A phenylalanine on the face of a helix marked the centre of the binding site on the target, a nucleotidyltransferase domain-containing protein from Chloroflexota. Nonpolar side chains surrounded it, and beside them ran a strand and loops bearing charged residues.

Target sequence: MSRTVTMSDASRVAYWQQRQVEVKKRNQGLAKQARQDARQIAAFLAKHYGVQKVVLFGSLATGPFTADSDIDLAVAGLPVADFFQAYGELMALSDFIIDLKPLEKVDPHFYQRVMTQGEVIYEAIHSG

The starting design was a helical minibinder of 84 residues: MEKIFEEIKAILDSIKDGEELKELKRVYNEAKSRGISKRALKKMIEQFILQKVLEEDSELYAEFEGSPALLEFVDELMEIVESN

The two are predicted to dock like this:
């Protein structure tokens, strides 16, 4: 930038608007990667721990998702005794911070929010 | 609040001398050696504490989650895990 040029008010507004577009594009890319990671985590939990349901919630489900956002997952059918081992293993599947909550034990208001605003990304099929 | 703090402290004290602490240290150090960020390592400690509380008392878990006291216990346990 030339030190002899000052931006007009219109130029400052245009600069700010372009930066907002760039931030939005970056956040959309992060959200896409985070969703891919969440699906990999759900598949891992289903295969290795036999979970019944995985629900994506929080900012990844409802937006906005940013660089500081966590992947918020709720899981049904993960035995309490297996939770910590499963958590340690799933950390290898994503660079995002994972917040994993057992659906069976959360308070009713939180449960209702997850089930109404969340996105089910895995649900076990009843085998007959 | 003070009662909740004492109940959580009792749960965590019971872990500090057992096999669970050994397993936590192993998983923590493995993650650290792979370059997992300190922020992610803190979340792992938080998840461990919350899971242990949940095993003991689901009502206590619901009251403890999101509490300022949780952060204090996370810092304490993380220091213990890193001190060895």
């Amino acid at each position: 930038m030339s030190r002899t040029v000052t931006m007009s008010d219109a130029s400052r507004v245009a600069y700010w608007q372009q930066r907002q577009v760039e931030v939005k594009k970056r956040n959309q890319g992060l959200a896409k990667q985070a969703r891919q990671d969440a699906r990999q985590i759900a598949a891992f939990l289903a295969k290795h721990y036999g979970v019944q349901k995985v629900v994506l919630f929080g900012s990844l489900a409802t937006g906005p998702f940013t660089a500081d956002s966590d992947i918020d997952l709720a899981v049904a059918g993960l035995p309490v005794a297996d939770f910590f081992q499963a958590y340690g293993e799933l950390m290898a599947l994503s660079d995002f911070i994972i917040d994993l909550k057992p659906l069976e034990k959360v308070d009713p208001h939180f449960y209702q929010r997850v089930m109404t605003q969340g996105e089910v990304i895995y649900e076990a099929i009843h085998s007959g | 609040m003070e009662k909740i703090f004492e109940e959580i402290k009792a749960i965590l004290d019971s872990i500090k001398d057992g096999e669970e602490l050994k397993e936590l240290k192993r998983v923590y150090n493995e993650a650290k050696s792979r370059g997992i960020s300190k922020r992610a390592l803190k979340k792992m400690i938080e998840q461990f504490i919350l899971q242990k509380v949940l095993e003991e008392d689901s009502e206590l878990y619901a009251e403890f989650e999101g509490s300022p006291a949780l952060l204090e216990f996370v810092d304490e346990l993380m220091e213990i895990v890193e001190s060895n």

All structures and outcomes here were computed, and no affinity was measured. Each variant was compared with its parent, the best design up to that point. Substitutions were always in the binder, and every residue mentioned from D68 onward belongs to the target.

## L24N

L24, in the binder's second helix, lay against the target's central phenylalanine, F84. With asparagine in its place, predicted binding was weaker. N24 still reached the ring, but a polar amide was probably a poorer partner for it than leucine.

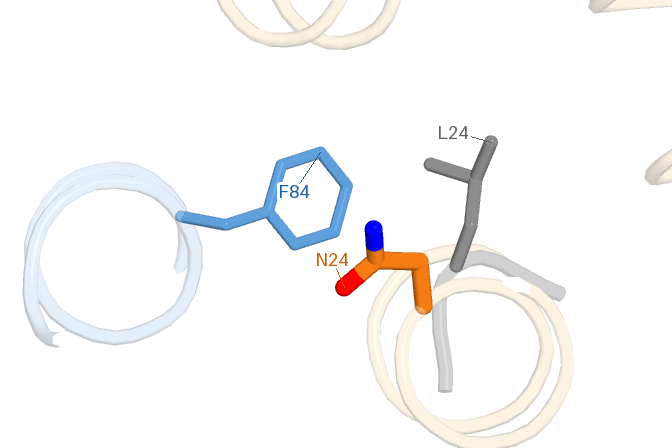
L24N beside target F84, with the old side chain in gray, the new in orange and target residues in blue. These views use one predicted model apiece and draw its polar contacts as dashes; a bond that most other predictions lack is treated as absent in the text.

## A31Q

A31, further along the same helix, had no consistent contact with the target. The modelled interface improved greatly with glutamine, and this variant became the parent. Q31 hydrogen-bonded to the backbone of target G88 and rested on M91. The longer side chain apparently bridged a gap to backbone that glycine left accessible.

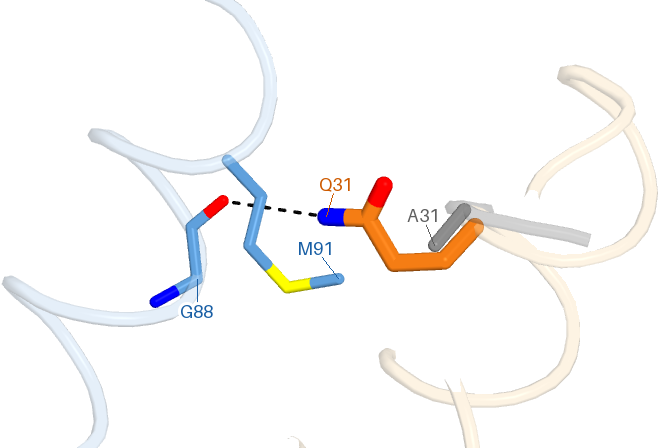
A31Q with target G88 and M91.

## R34I and Q51V

R34, in the second helix, touched target A92. Q51, in the third, contacted V80, F83 and F84 and hydrogen-bonded to the F84 backbone. Replacing them with isoleucine and valine was predicted to impair binding. I34 lost steady contact and V51 retained only F83, so either substitution could have been responsible.

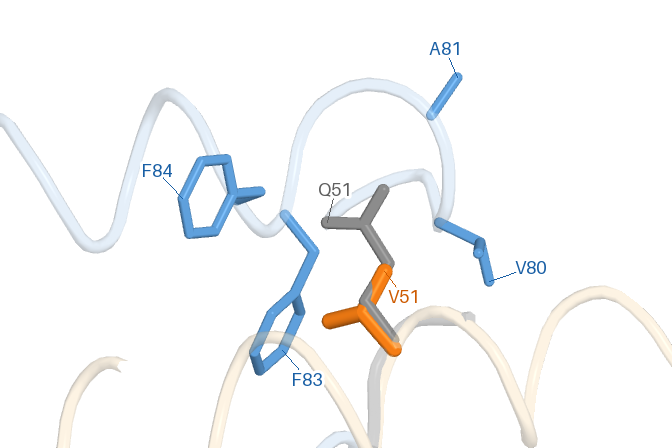
Q51V with target V80, A81, F83 and F84.

## F48R and S58Y

F48, in the third helix, packed against target F84, while S58, in the fourth, grazed K105. Arginine and tyrosine at these positions left computed binding about level, and the parent was kept. R48 still lay on F84, plausibly as a cation against an aromatic ring. Y58 gained a contact with K105, but the binder's L54 lost one.

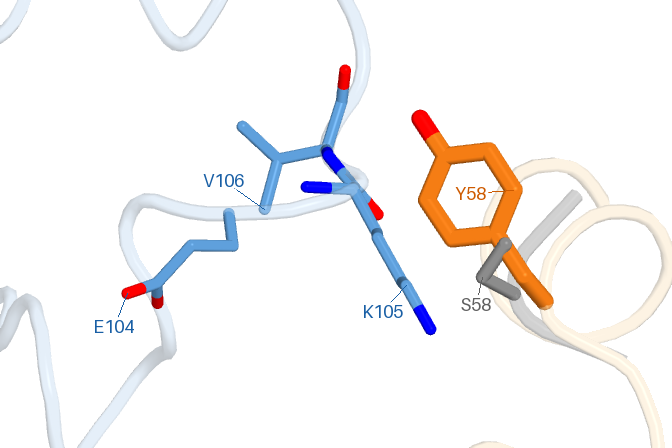
S58Y with target E104, K105 and V106.

## R34H and M44N

This variant put histidine in place of R34, the contact to target A92, and asparagine in place of M44, which sat in the third helix against F84, Y87 and M91. It came out far behind in the prediction. H34 made no lasting contact, whereas N44 kept methionine's neighbours. Burying an amide among them was probably costly, although the substitutions were not separated.

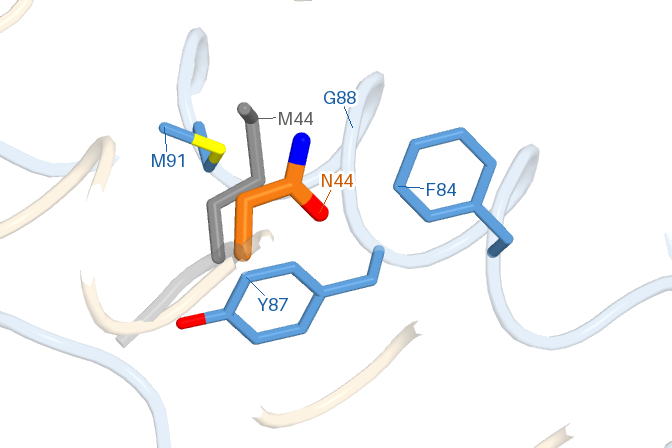
M44N with target F84, Y87, G88 and M91.

## E55H and Y61L

E55, in the third helix, touched target V80, and Y61, in the fourth, lay across P102 and K105. With histidine and leucine, respectively, the modelled interface deteriorated. H55 only brushed V80 and K105, and L61 only brushed K105. Losing the broad tyrosine ring may have mattered, but both positions had loosened.

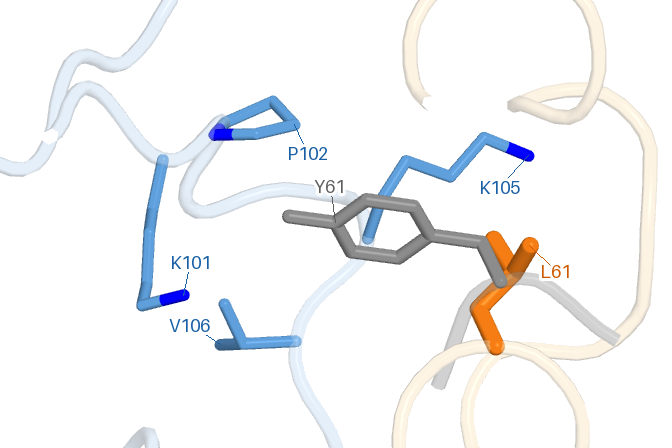
Y61L with target K101, P102, K105 and V106.

## R39F

R39, in the third helix, formed a salt bridge with target D70, hydrogen-bonded to the D68 backbone and packed against I97. Computed binding fell sharply with phenylalanine. The complex could not be modelled with confidence, leaving no contacts to interpret. A rigid, nonpolar ring may have been ill suited to this acidic loop.

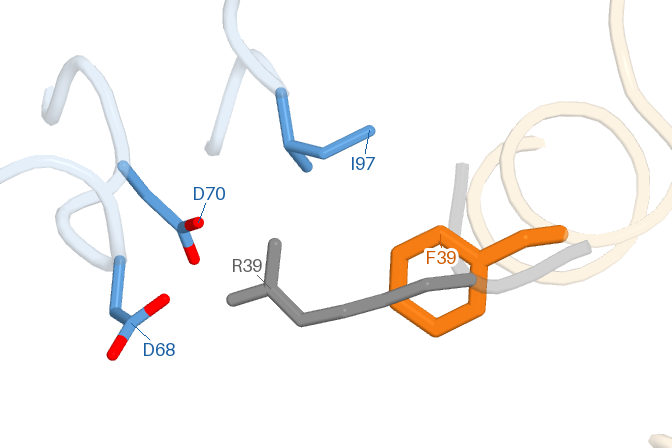
R39F with target D68, D70 and I97.

## E55K

Lysine reversed the charge of E55, the binder residue resting on target V80. Predicted binding was weaker. K55 still touched V80, while the binder's Q51 lost its hydrogen bond to the F84 backbone. A positive charge may have been unwelcome near target K105, though the contacts did not establish this.

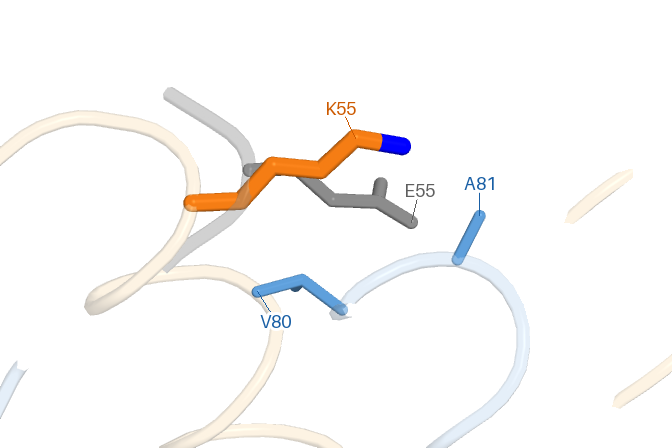
E55K with target V80 and A81.

## Q47Y

Q47, in the middle of the third helix, lay against target Y87. Tyrosine here was predicted to impair binding severely. Yet Y47 contacted F83, Y87 and L100 and hydrogen-bonded to D99 and the L100 backbone. These gains did not explain the result; the ring may have crowded the interface, as the binder's L54 lost touch with K105.

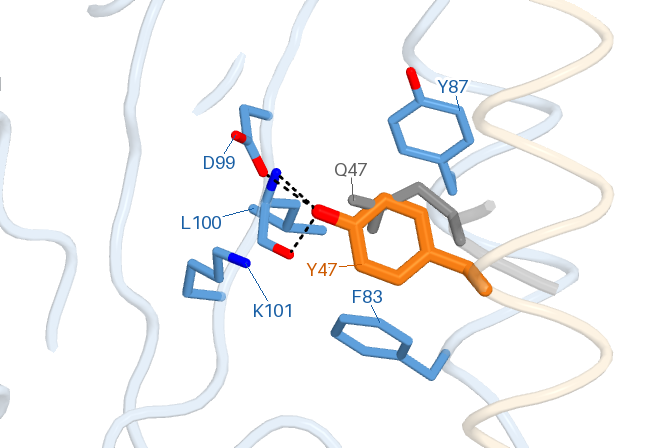
Q47Y with target F83, Y87, D99, L100 and K101.

## E20D and I36H

E20, in the second helix, had no regular target contact, and I36, in the following loop, grazed M91. The variant with aspartate and histidine came out ahead in the prediction and became the parent. H36 settled against M91 while D20 stayed clear, making histidine the likelier, though unproven, contributor. Elsewhere, the binder's S58 gained contact with K105 and L24 left F84.

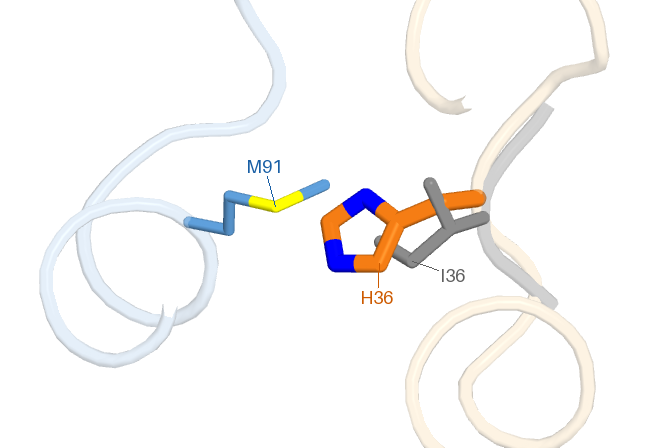
I36H with target M91.

## K43R and Q51Y

K43, in the third helix, touched target I97 and formed a salt bridge with D99; Q51 contacted V80, F83 and F84. Computed binding went down when they became arginine and tyrosine. R43 kept I97 but paired with D70 instead, and Y51 gave up V80 and the hydrogen bond to F84. The binder's Q47 also lost a hydrogen bond to the L100 backbone, suggesting that the larger side chains disturbed the fit.

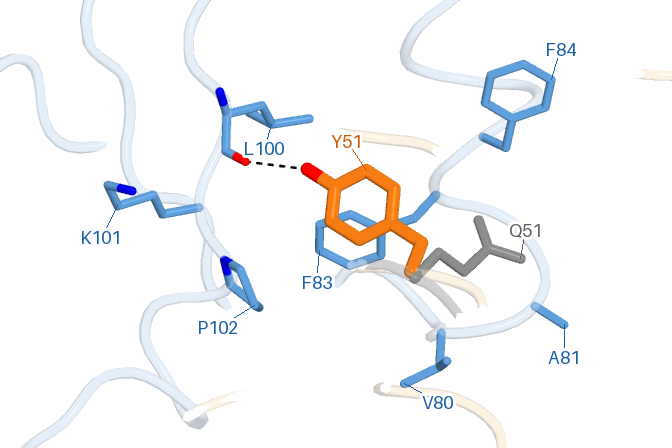
Q51Y with target V80, A81, F83, F84, L100, K101 and P102.

## E55A

Alanine removed most of the E55 side chain that lay on target V80. Predicted binding was essentially unchanged, and the parent stayed. A55 scarcely reached V80, and Q51 again lost its hydrogen bond to F84. Neither contact therefore seemed essential, leaving the added positive charge a more plausible explanation for E55K.

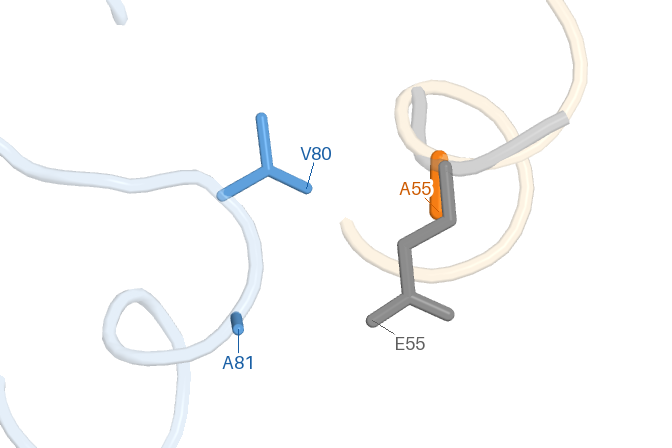
E55A with target V80 and A81.

## Q51A and A62K

Alanine replaced Q51, the contact to target V80, F83 and F84, and lysine replaced A62, which touched D107 from the fourth helix. Predicted binding was stronger, and both substitutions were carried forward. A51 retained only F83, while K62 extended along K105, V106 and D107. Wider coverage of this loop and a positive charge near D107 may have helped, but neither substitution was tested alone.

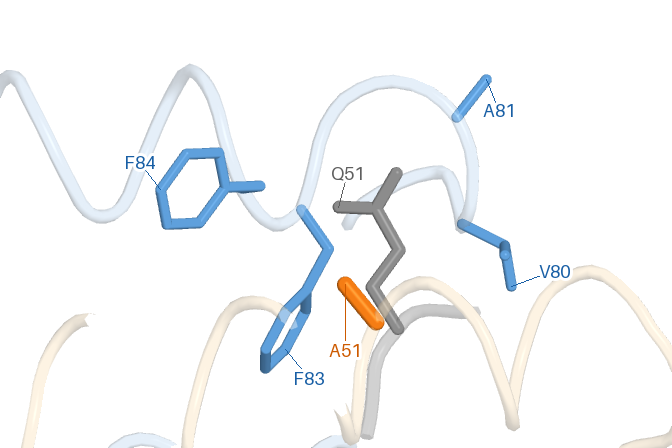
Q51A with target V80, A81, F83 and F84.

## E23F

E23, in the second helix, only skimmed target F84. Phenylalanine made little difference to computed binding and was not retained. F23 covered F84, Q85 and G88, but the binder's Q31 and H36 lost backbone hydrogen bonds to G88 and M91, respectively, with Q31 switching to M91. Gains and losses may have cancelled.

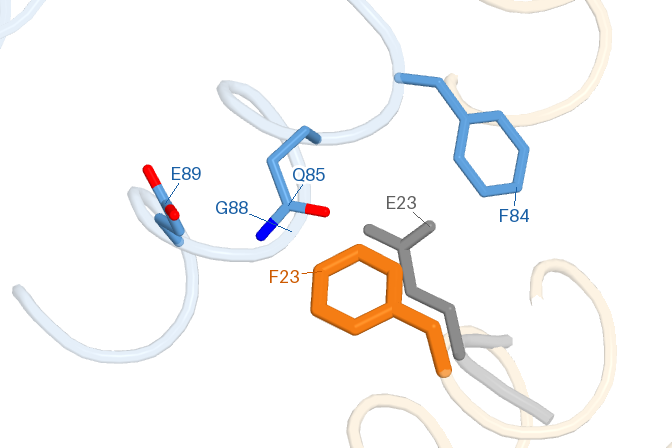
E23F with target F84, Q85, G88 and E89, the old binder superposed on the new pose.

## E23F and G66H

The same replacement of E23, beside target F84, was paired with histidine at G66, a loop residue without steady contact. This variant drew level with the parent in the prediction and was set aside. The binder shifted, H66 just reached D107, and F23 packed as before. Q31 and H36 again lost their original hydrogen bonds, suggesting a similar trade.

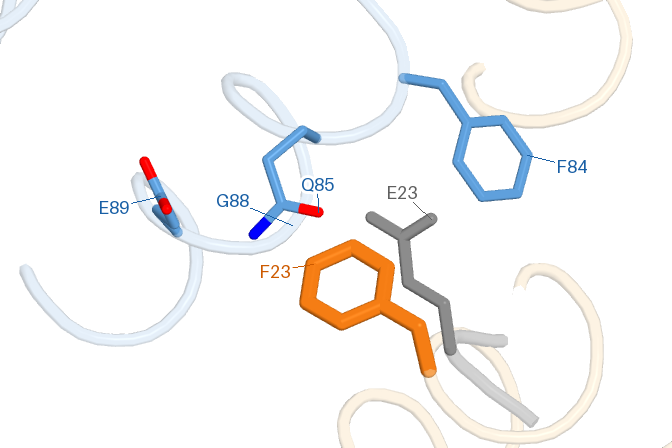
E23F with target F84, Q85, G88 and E89, the old binder overlaid on the new pose.

## E7K and A40G

E7, in the first helix, made no steady target contact, whereas A40, in the third, touched I97. With lysine and glycine, the modelled interface neither improved nor deteriorated, so the parent remained. K7 stayed clear and G40 only grazed M91 and I97. New contacts, including a hydrogen bond from the binder's S58 to K105, may have offset the missing methyl group.

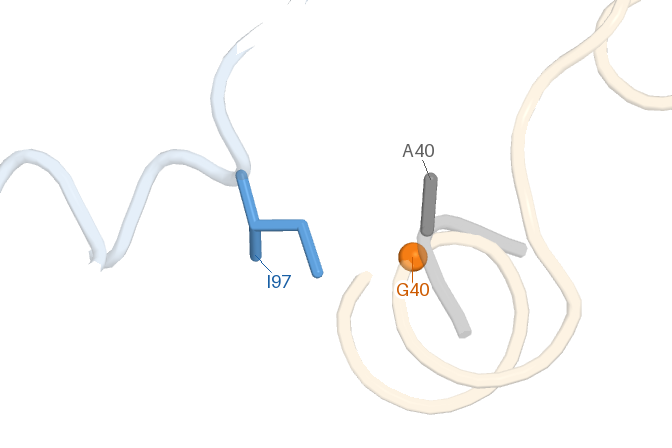
A40G with target I97.

## A40G and I45V

Glycine again replaced A40 beside target I97, now with valine at I45, a third-helix position with no consistent target contact. Computed binding held steady, and neither was adopted. V45 remained out of contact, G40 grazed M91 and I97, and the S58 hydrogen bond recurred. The alanine methyl thus appeared dispensable.

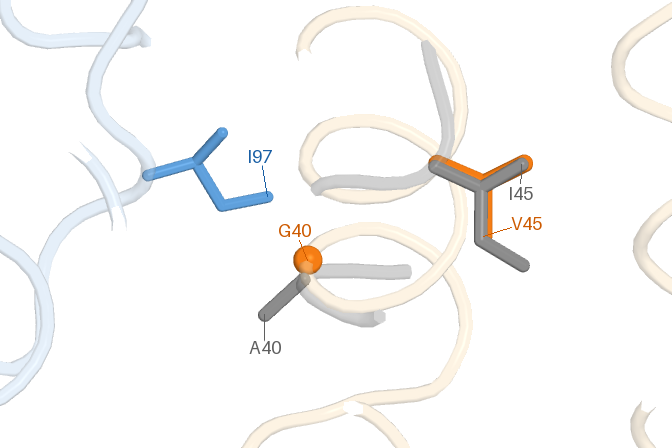
A40G and I45V, with target I97.

## E6K and R39E

Lysine replaced E6, in the first helix and clear of the target, and glutamate replaced R39, the partner of D68, D70 and I97. Predicted binding was about the same, leaving the parent in place. K6 made no steady contact, and E39 merely brushed I97. The salt bridge was apparently dispensable in this variant, so its loss alone was unlikely to explain R39F, although that variant had an earlier parent.

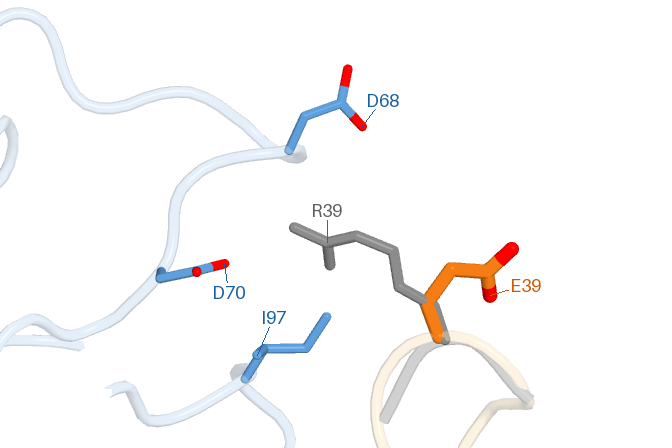
R39E with target D68, D70 and I97.

## What the target favored

The best design carried E20D, A31Q, I36H, Q51A and A62K. It came out far ahead of the starting design in the prediction, with a confidently modelled interface.

Final sequence: MEKIFEEIKAILDSIKDGEDLKELKRVYNEQKSRGHSKRALKKMIEQFILAKVLEEDSELYKEFEGSPALLEFVDELMEIVESN

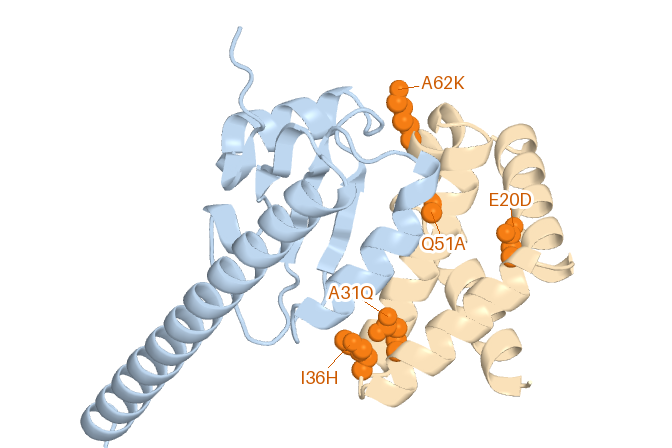
The final complex, with the target in pale blue, the binder in pale orange and side chains differing from the start as orange spheres.

The predictions favored nonpolar cover for target F84, Y87 and M91, supplied by binder V27, M44 and F48. At its edge they favored polar side chains able to reach the target backbone: Q31 at G88, the clearest single gain, and probably H36 at M91. Along the target strand, binder K43 paired with D99, Q47 hydrogen-bonded to D99 and L100, and E65 paired with K101. Variants with alanine at 51, an aromatic ring at 61 and lysine at 62 were preferred, the last two covering target P102 and K105 to D107, although this evidence came from paired substitutions.

The predictions argued against phenylalanine at 39, tyrosine at 47, lysine at 55 and asparagine at 24, and less directly against asparagine at 44. Extra contacts alone, whether from F23 or Y47, brought no predicted gain.